# Reading a nanobody interface on a sigma-70 region 3 protein

The starting design is a 115-residue nanobody that sits mainly against the helices of its target, a sigma-70 region 3 domain-containing protein from Lachnospiraceae (possibly just one domain of it). All structures and binding effects here are computed by a model, not measured.

Target: MYMDERQKAKLTEEFMPLAMKIAAEMDDGTIPIEDLTQEAFVGLVAGLHILSQYEEKLEGISLGSTLERAIREQILIAQEEQKALAKRDDQLLVQVELLNRSINALTESLGTKPTIDEVANDMGVPQDTVIEILKLMGETLPEGDAYKENREYWADNPALRKFME

Starting nanobody: EVQLVESGGGLVQTGDSLRLSCAASGSALSNYLTAWFRQAPGKQRELVARVSVDGATNYADFAKVRFTISRDTAKQTVYLQMSSLRPEDTAVYYCAVIRRSRLYWGQGTQVTVSS

Here is the predicted structure of the unmutated complex.
């Protein structure tokens, strides 16, 4: 509040090199450096906003130390969010692999392609999980729920057939 | 938003090696988890190998010994080096990238391994 907008702009310019240095220092490859630099800038602005809440002059406060902490915290938050998303994406690919194994095993034992319900039961997951994985793999699924117990939608999937010939 | 182009497929003999390439337009591949899939006749698409944003790799069991995924960050290209090819490796090979639980597919490149 007591740090006006001109002073915030001045300090932003003054501490931008620190934000860029910290972004380069903390770069672990999880986020592109351009995006990591933007996160560092967000941290800098957030730190200045917190400091602007003081009713008195900023004397006795280490601006550099306070801003550095805010920058590092914002970068860590962004890195951890990206790592969680990447882990979720990796787990999705594990589920694709499990789906393929289930379909292959059920096809062999049944002598025909399995239903979505049979695959879901074999995998121990809800039908919606199987449907999401099929959509990810490029399946165009009919509306409604009837196809989930039907074997024929497997036989006539044009997206898969054009790659099998 | 992301367009992928695979290349390097073809007709080869059993025992040969082949290197597949995947390039992206519009975005850097190093920002994505990148994977190779294949689809053999009469089968569903199956994961072959993947490389995460941080460079970590993972392989399907059939690929662990004979295939290597790698990324060239300068060229923004992901490779699949295949060696000791067998007729059962015959398939259309697809490059895919994953971000935010969305897969983006290339058009595929045919690999045919004859006896």
């Amino acid at each position: 509040m007591y740090m006006d907008e001109r002073q915030k702009a001045k300090l932003t310019e003054e501490f931008m090199p620190l934000a860029m240095k910290i972004a380069a220092e903390m770069d672990d490859g999880t986020i592109p450096i351009e995006d990591l630099t933007q996160e560092a800038f967000v941290g800098l602005v957030a730190g200045l906003h917190i400091l602007s809440q003081y009713e008195e002059k900023l004397e006795g406060i280490s601006l550099g130390s306070t801003l550095e902490r805010a920058i590092r915290e914002q970068i860590l938050i962004a890195q951890e969010e990206q790592k969680a998303l990447a882990k979720r994406d990796d787990q999705l690919l594990v589920q694709v692999e499990l789906l393929n194994r289930s379909i292959n095993a059920l096809t062999e034992s049944l002598g025909t392609k399995p239903t979505i319900d049979e695959v879901a039961n074999d995998m121990g997951v809800p039908q919606d999980t199987v449907i999401e994985i099929l959509k990810l793999m490029g399946e165009t699924l009919p509306e409604g729920d009837a196809y989930k117990e039907n074997r024929e939608y497997w036989a006539d999937n044009p997206a898969l057939r054009k790659f099998m010939e | 938003e992301v367009q992928l182009v695979e290349s390097g497929g073809g007709l080869v003999q059993t025992g040969d090696s082949l290197r597949l390439s995947c390039a992206a337009s519009g975005s850097a591949l190093s920002n994505y988890l990148t994977a190779w899939f294949r689809q053999a006749p009469g089968k569903q698409r199956e994961l072959v190998a993947r490389v995460s944003v941080d460079g970590a790799t993972n392989y399907a069991d059939f690929a662990k010994v004979r295939f290597t995924i790698s990324r060239d960050t300068a060229k923004q290209t992901v490779y699949l080096q295949m060696s000791s090819l067998r007729p059962e490796d015959t398939a259309v090979y697809y490059c895919a990238v994953i971000r935010r639980s969305r897969l983006y597919w290339g058009q595929g490149t045919q690999v045919t391994v004859s006896s």

Numbering is sequential along each chain, not by an antibody scheme. The nanobody's three CDR loops gather around the target's Asp89, Asp90 and Leu93, with CDR1 also reaching target Pro32. The framework contributes too, meeting target residues including Asn100, Arg101 and Met137.

Every substitution is in the nanobody. Each variant is built on and compared with the template, meaning the best design so far.

## Variant 1

Q: Arg50, in CDR2, forms a salt bridge with target Asp90 and rests against target Leu93. Is the R50K variant predicted to bind more strongly?

A: No, it appears comparable, so the template stands. Lysine keeps both contacts, suggesting that either long, positive side chain can do this job.

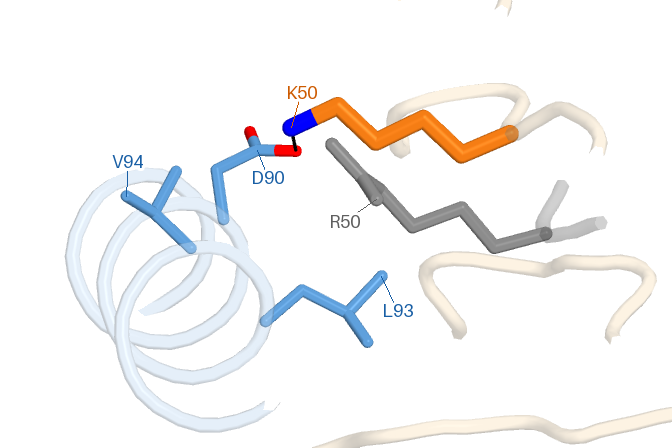
R50K near target Asp90, Leu93 and Val94, with the old side chain gray, the new one orange and target residues blue. In every panel, a dashed line is a polar contact in that particular model; some don't hold up in repeat predictions, and the text doesn't count them.

## Variant 2

Q: Leu33, in CDR1, lies against target Asp89, Asp90 and Leu93. Does L33Y hurt predicted binding?

A: Yes, it suffers badly, and the substitution is dropped. The model cannot place this variant reliably. Tyrosine may be too long for a site so close to the target helix.

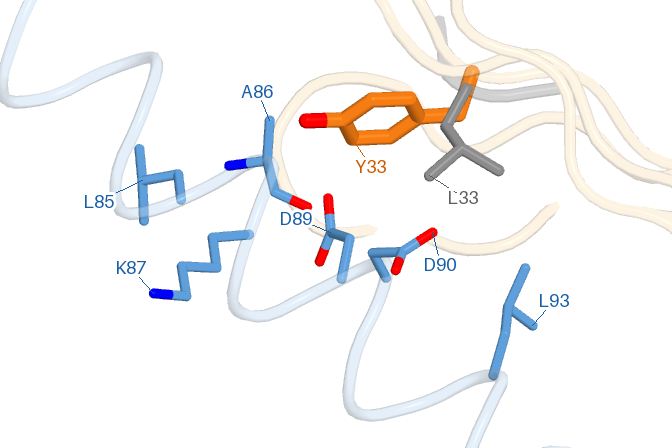
L33Y laid onto the template's pose, near target Ala86, Asp89, Asp90 and Leu93.

## Variant 3

Q: Val53, in CDR2, grazes target Gly29 and Thr30, while Ile98, in CDR3, contacts target Asp89 and Leu93. Is V53I with I98F bad news for modelled binding?

A: Yes, it is bad news, and neither is kept. No dependable pose emerges. Both side chains grow, so crowding is plausible, but their effects cannot be separated.

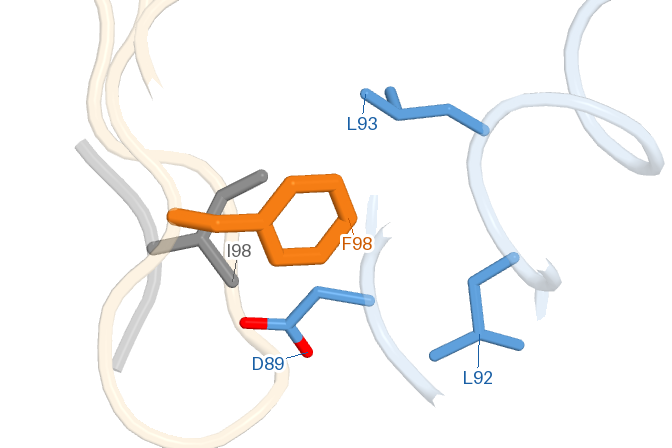
I98F beside target Asp89, Leu92 and Leu93.

## Variant 4

Q: Arg50 pairs with target Asp90, and the backbone of Ser101, in CDR3, hydrogen-bonds to target Asp89. What consequence does R50K with S101I have for binding?

A: Predicted binding becomes weaker, the pose is uncertain, and the template stays. Because R50K alone is neutral, suspicion falls on S101I, whose branched side chain may disturb the loop's approach to Asp89.

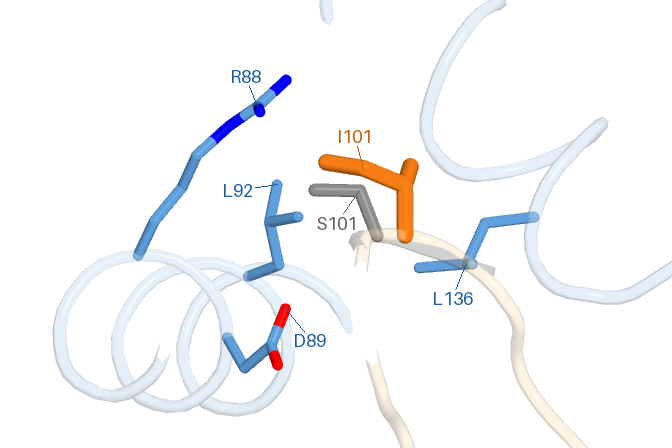
S101I near target Arg88, Asp89, Leu92 and Leu136.

## Variant 5

Q: Arg50 again supplies the salt bridge to target Asp90. Does R50E raise predicted binding?

A: It doesn't; it lowers it sharply and is discarded. There is no trustworthy pose, but glutamate would replace attraction to Asp90 with repulsion. Together with the tolerated lysine, this argues that positive charge matters here.

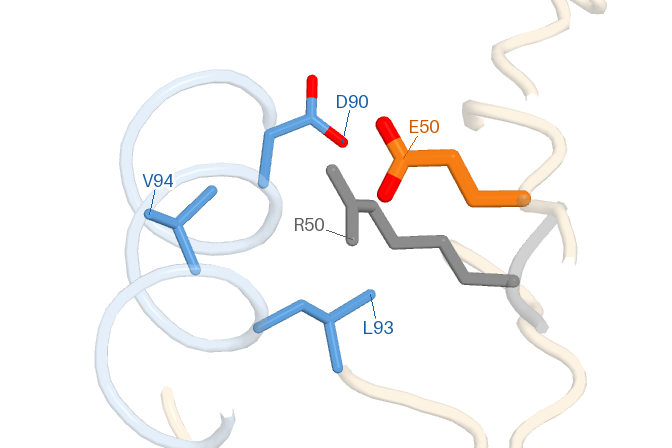
R50E near target Asp90, Leu93 and Val94.

## Variant 6

Q: Leu103, in CDR3, leans on target Leu136. Is the interaction likely to be reinforced by L103R?

A: No, it is predicted to be severely undermined, so leucine stays. The model settles on no clear arrangement. Burying a charge against a leucine, where it loses water without gaining a partner, is probably costly.

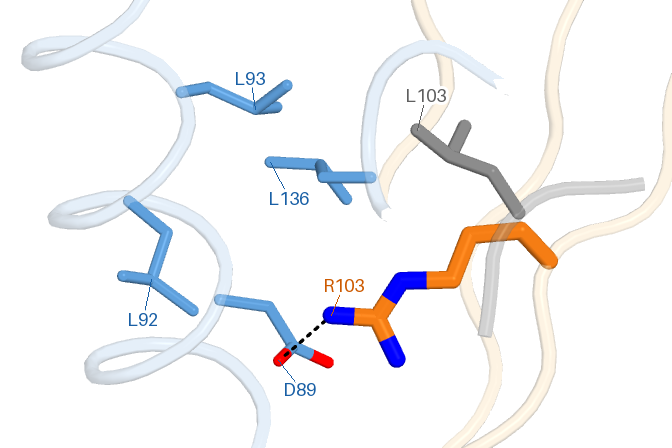
L103R among target Asp89, Leu92, Leu93 and Leu136.

## Variant 7

Q: Arg50 bridges to target Asp90, which Ser52, also in CDR2, only brushes. Is the variant with R50Q and S52E predicted to bind more strongly?

A: No, it appears to bind far more weakly and is set aside. Its placement is unreliable. The pair removes a positive charge and adds a negative one near Asp90, and either change could be responsible.

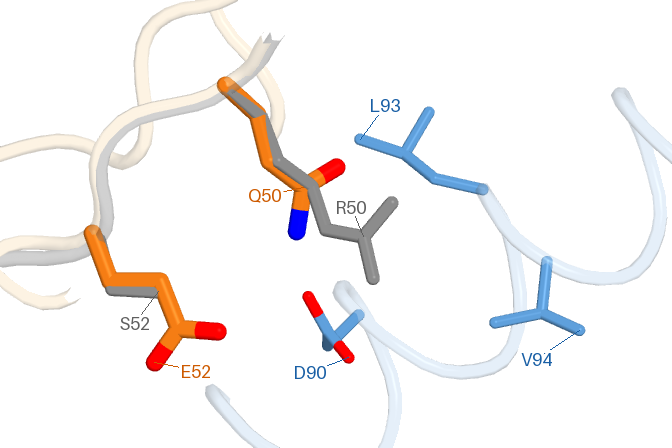
R50Q and S52E laid onto the template's pose, near target Asp90, Leu93 and Val94.

## Variant 8

Q: Leu33 contacts target Asp89, Asp90 and Leu93, and Leu103 contacts target Leu136. Does L33H with L103F hurt predicted binding?

A: No, it helps, and this variant becomes the template. His33 retains leucine's contacts and adds hydrogen bonds to the target backbone at Ala86 and Asp90. Phe103 spreads across target Leu92, Leu93 and Leu136, and the nanobody's Asn31 gains a hydrogen bond to the backbone of target Gly29. Histidine, shorter than tyrosine, may fit where that ring does not, while phenylalanine covers more hydrophobic surface. Neither can be credited alone.

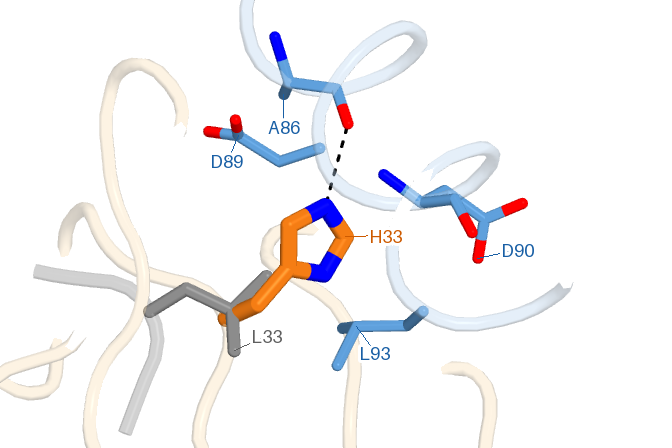
L33H beside target Ala86, Asp89, Asp90 and Leu93.

## Variant 9

Q: Arg99, in CDR3, scarcely reaches target Asp89, while Phe103 covers target Leu92, Leu93 and Leu136. Is R99L with F103E bad news for modelled binding?

A: Yes, very bad news, and both are rejected. No credible pose results. Glutamate among leucines is the likelier cause, echoing L103R, though R99L may contribute.

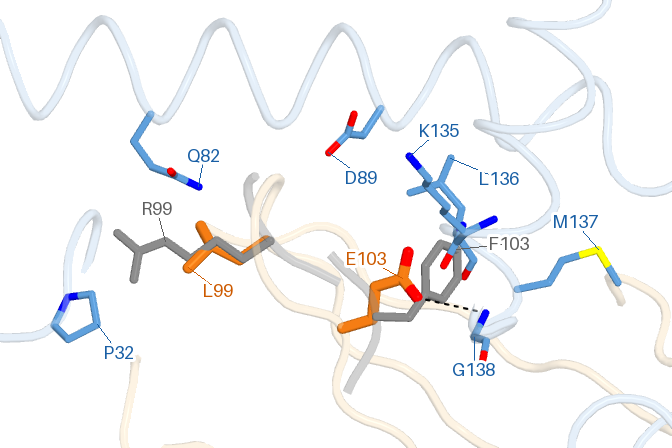
R99L and F103E, with target residues including Gln82, Asp89, Leu136 and Met137.

## Variant 10

Q: Asn31, in CDR1, hydrogen-bonds to the backbone of target Gly29 and Thr30 and touches target Pro32. Arg99 skims target Asp89. What consequence does N31R with R99Q have for binding?

A: Essentially none is predicted, so the template is unchanged. Arg31 keeps the Pro32 contact but trades the old hydrogen bonds for a salt bridge to target Asp35 and a bond from its own backbone to target Gln82. Gln99 remains peripheral. Gains and losses may cancel.

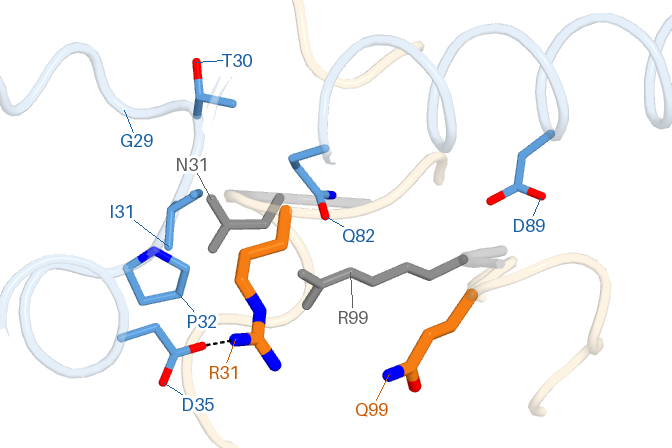
N31R and R99Q, with target Gly29 through Pro32, Asp35, Gln82 and Asp89.

## Variant 11

Q: Ser30, in CDR1, makes only glancing contact with target Gly29. Does S30G raise predicted binding?

A: It doesn't; binding is flat, and serine stays. Glycine makes the same marginal contact, so the side chain probably contributes little.

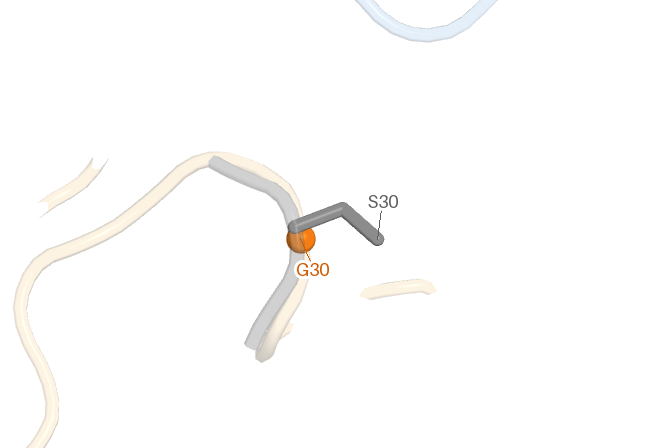
S30G, with no target residue close enough to be drawn.

## Variant 12

Q: Arg100, in CDR3, lies against target Leu85, and its backbone hydrogen-bonds to target Asp89. Is the interaction likely to be reinforced by R100Y?

A: No, it is likely left as is, and so is the template. Tyrosine preserves both contacts and adds a hydrogen bond to target Gln82, without predicted benefit. The backbone bond may be what counts here.

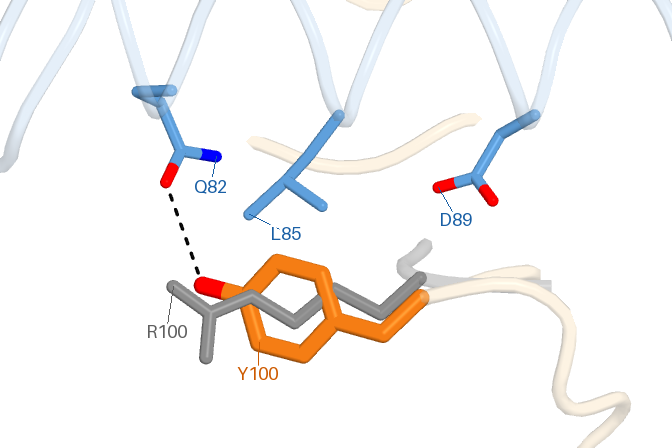
R100Y near target Gln82, Leu85 and Asp89.

## Variant 13

Q: Asn31 touches target Pro32 and hydrogen-bonds to the backbone of target Gly29 and Thr30. Is the N31Y variant predicted to bind more strongly?

A: Yes, it appears to, and it becomes the template. Tyrosine gives up those hydrogen bonds and lies along the target loop at Gly29, Thr30, Ile31 and Pro32. Broad contact from a flat ring seems to be worth more than the bonds lost.

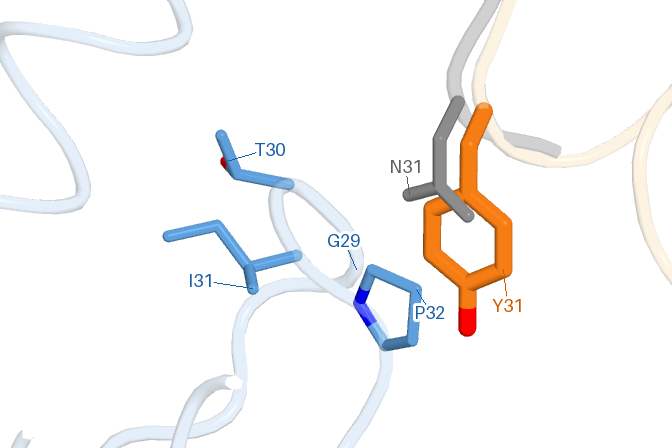
N31Y against target Gly29, Thr30, Ile31 and Pro32.

## Variant 14

Q: The nanobody's Tyr31 now covers the target loop from Gly29 to Pro32. Does Y31F hurt predicted binding?

A: No, it is essentially neutral, and tyrosine is retained. Phenylalanine touches the same residues, which implies that the ring matters and the hydroxyl is dispensable.

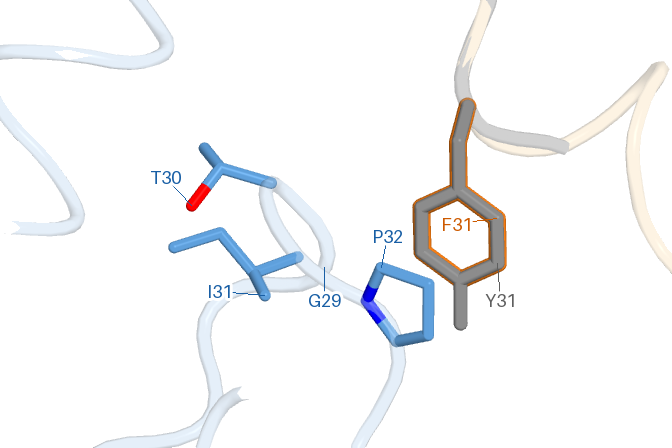
Y31F against target Gly29, Thr30, Ile31 and Pro32.

## Variant 15

Q: Phe103 sits against target Leu92, Leu93 and Leu136. Is F103H bad news for modelled binding?

A: Yes, the predicted loss is large, so phenylalanine stays. The model finds no convincing pose. Histidine is aromatic but polar, so a ring alone seems insufficient. With arginine and glutamate also faring poorly, this site apparently needs a hydrophobic side chain.

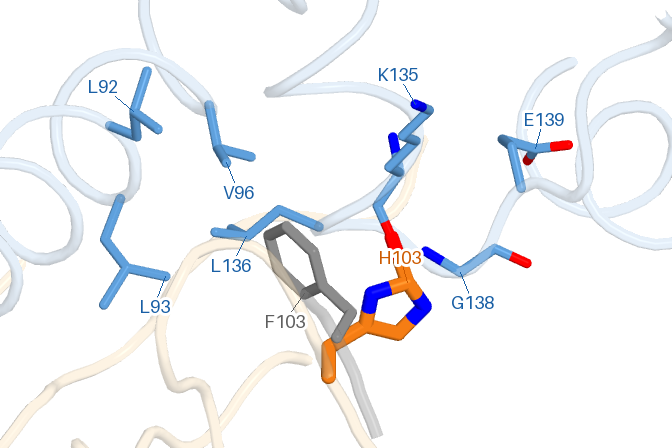
F103H near target Leu92, Leu93, Val96 and Leu136.

## Variant 16

Q: Tyr31 rests along target Gly29 through Pro32. What consequence does Y31K have for binding?

A: Predicted binding becomes weaker, and the template holds. Like arginine earlier, lysine touches target Pro32, forms a salt bridge with target Asp35 and bonds through its backbone to target Gln82. These contacts seem able to stand in for asparagine's, but not for a ring's wider coverage.

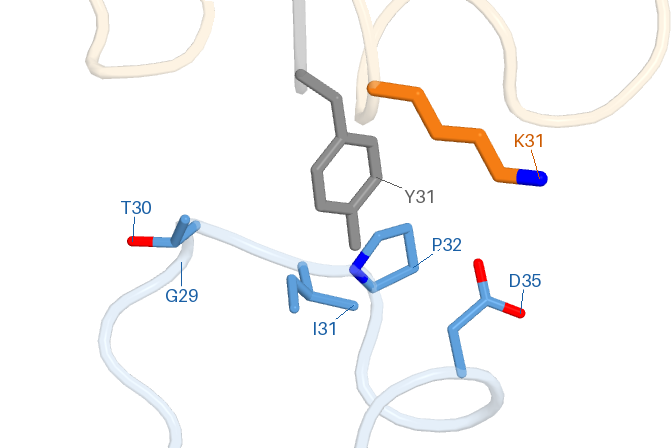
Y31K near target Gly29 through Pro32 and Asp35.

## Variant 17

Q: Ser30 lightly touches target Gly29, while Arg100 contacts target Leu85 and bonds through its backbone to target Asp89. Does S30N with R100K raise predicted binding?

A: It doesn't; binding is flat, and neither is adopted. Asn30 remains marginal, and Lys100 loses Leu85 but keeps the backbone bond, again suggesting latitude in this side chain. The nanobody's Phe37 and Phe103 pick up contact with target Met137, with no evident payoff.

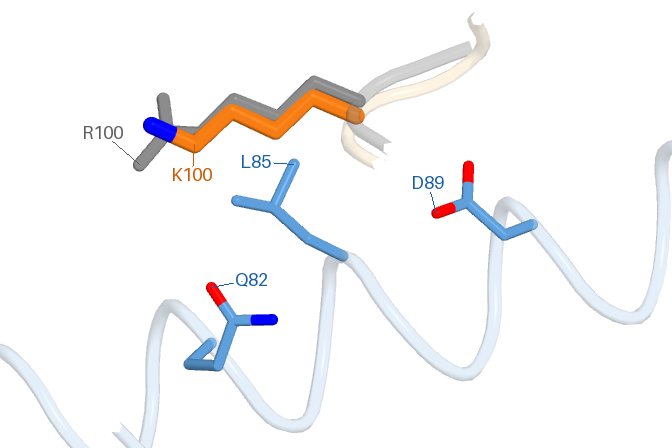
R100K near target Gln82, Leu85 and Asp89.

## Variant 18

Q: Ser30 sits at the fringe of the interface, by target Gly29. Is the interaction likely to be reinforced by S30P?

A: No, it is predicted to stay much the same, and the template is kept. Proline makes no lasting target contact, although the nanobody's Arg99 and Arg100 gain hydrogen bonds to target Gln82. As with R100Y, bonding to Gln82 seems to buy little.

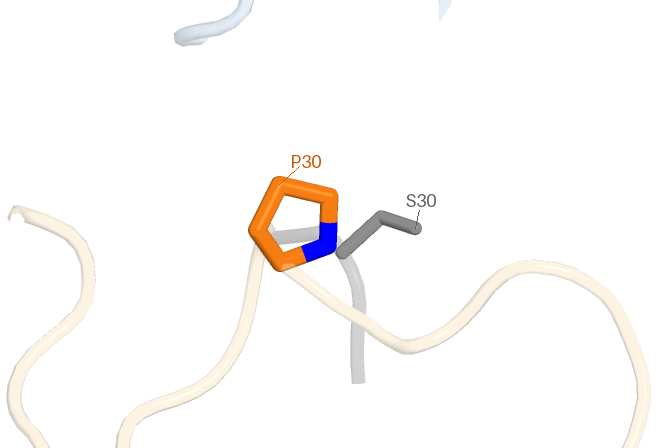
S30P, with no target residue near enough to appear.

## What this target wants

The best design is variant 13, carrying N31Y, L33H and L103F. It is predicted to bind far better than the starting design, though its modelled interface is only moderately confident.

Final nanobody: EVQLVESGGGLVQTGDSLRLSCAASGSALSYYHTAWFRQAPGKQRELVARVSVDGATNYADFAKVRFTISRDTAKQTVYLQMSSLRPEDTAVYYCAVIRRSRFYWGQGTQVTVSS

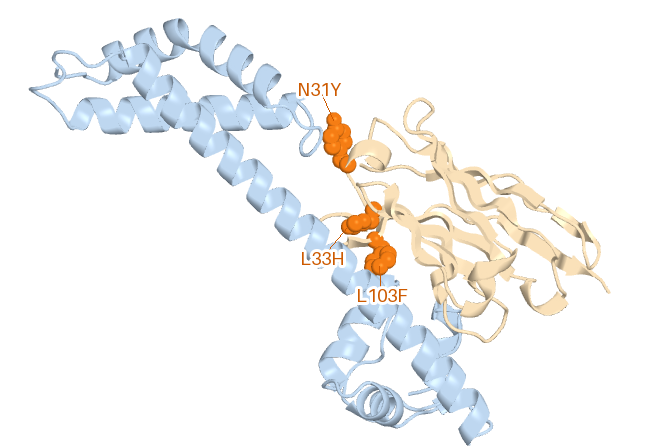
The final complex, with the target pale blue, the nanobody pale orange and side chains that differ from the start as orange spheres.

The predictions favor an aromatic ring, tyrosine or phenylalanine, at nanobody position 31 to cover target Gly29 through Pro32. They favor arginine or lysine at 50 facing target Asp90, and a hydrophobic side chain at 103 against target Leu92, Leu93 and Leu136. Phe103 does best alongside His33, which hydrogen-bonds to the backbone of target Ala86, but their separate contributions are unknown.

Nanobody positions 30 and 100 tolerate varied side chains, with the backbone of 100 bonding to target Asp89 throughout. Framework contacts with target Asn100, Arg101 and Met137 also carry the interface but remain untested.

The predictions disfavor tyrosine at 33, charged or polar residues at 103, and negative charge facing target Asp90. Less certainly, since the evidence comes from paired substitutions, they warn against added bulk at 53, 98 or 101.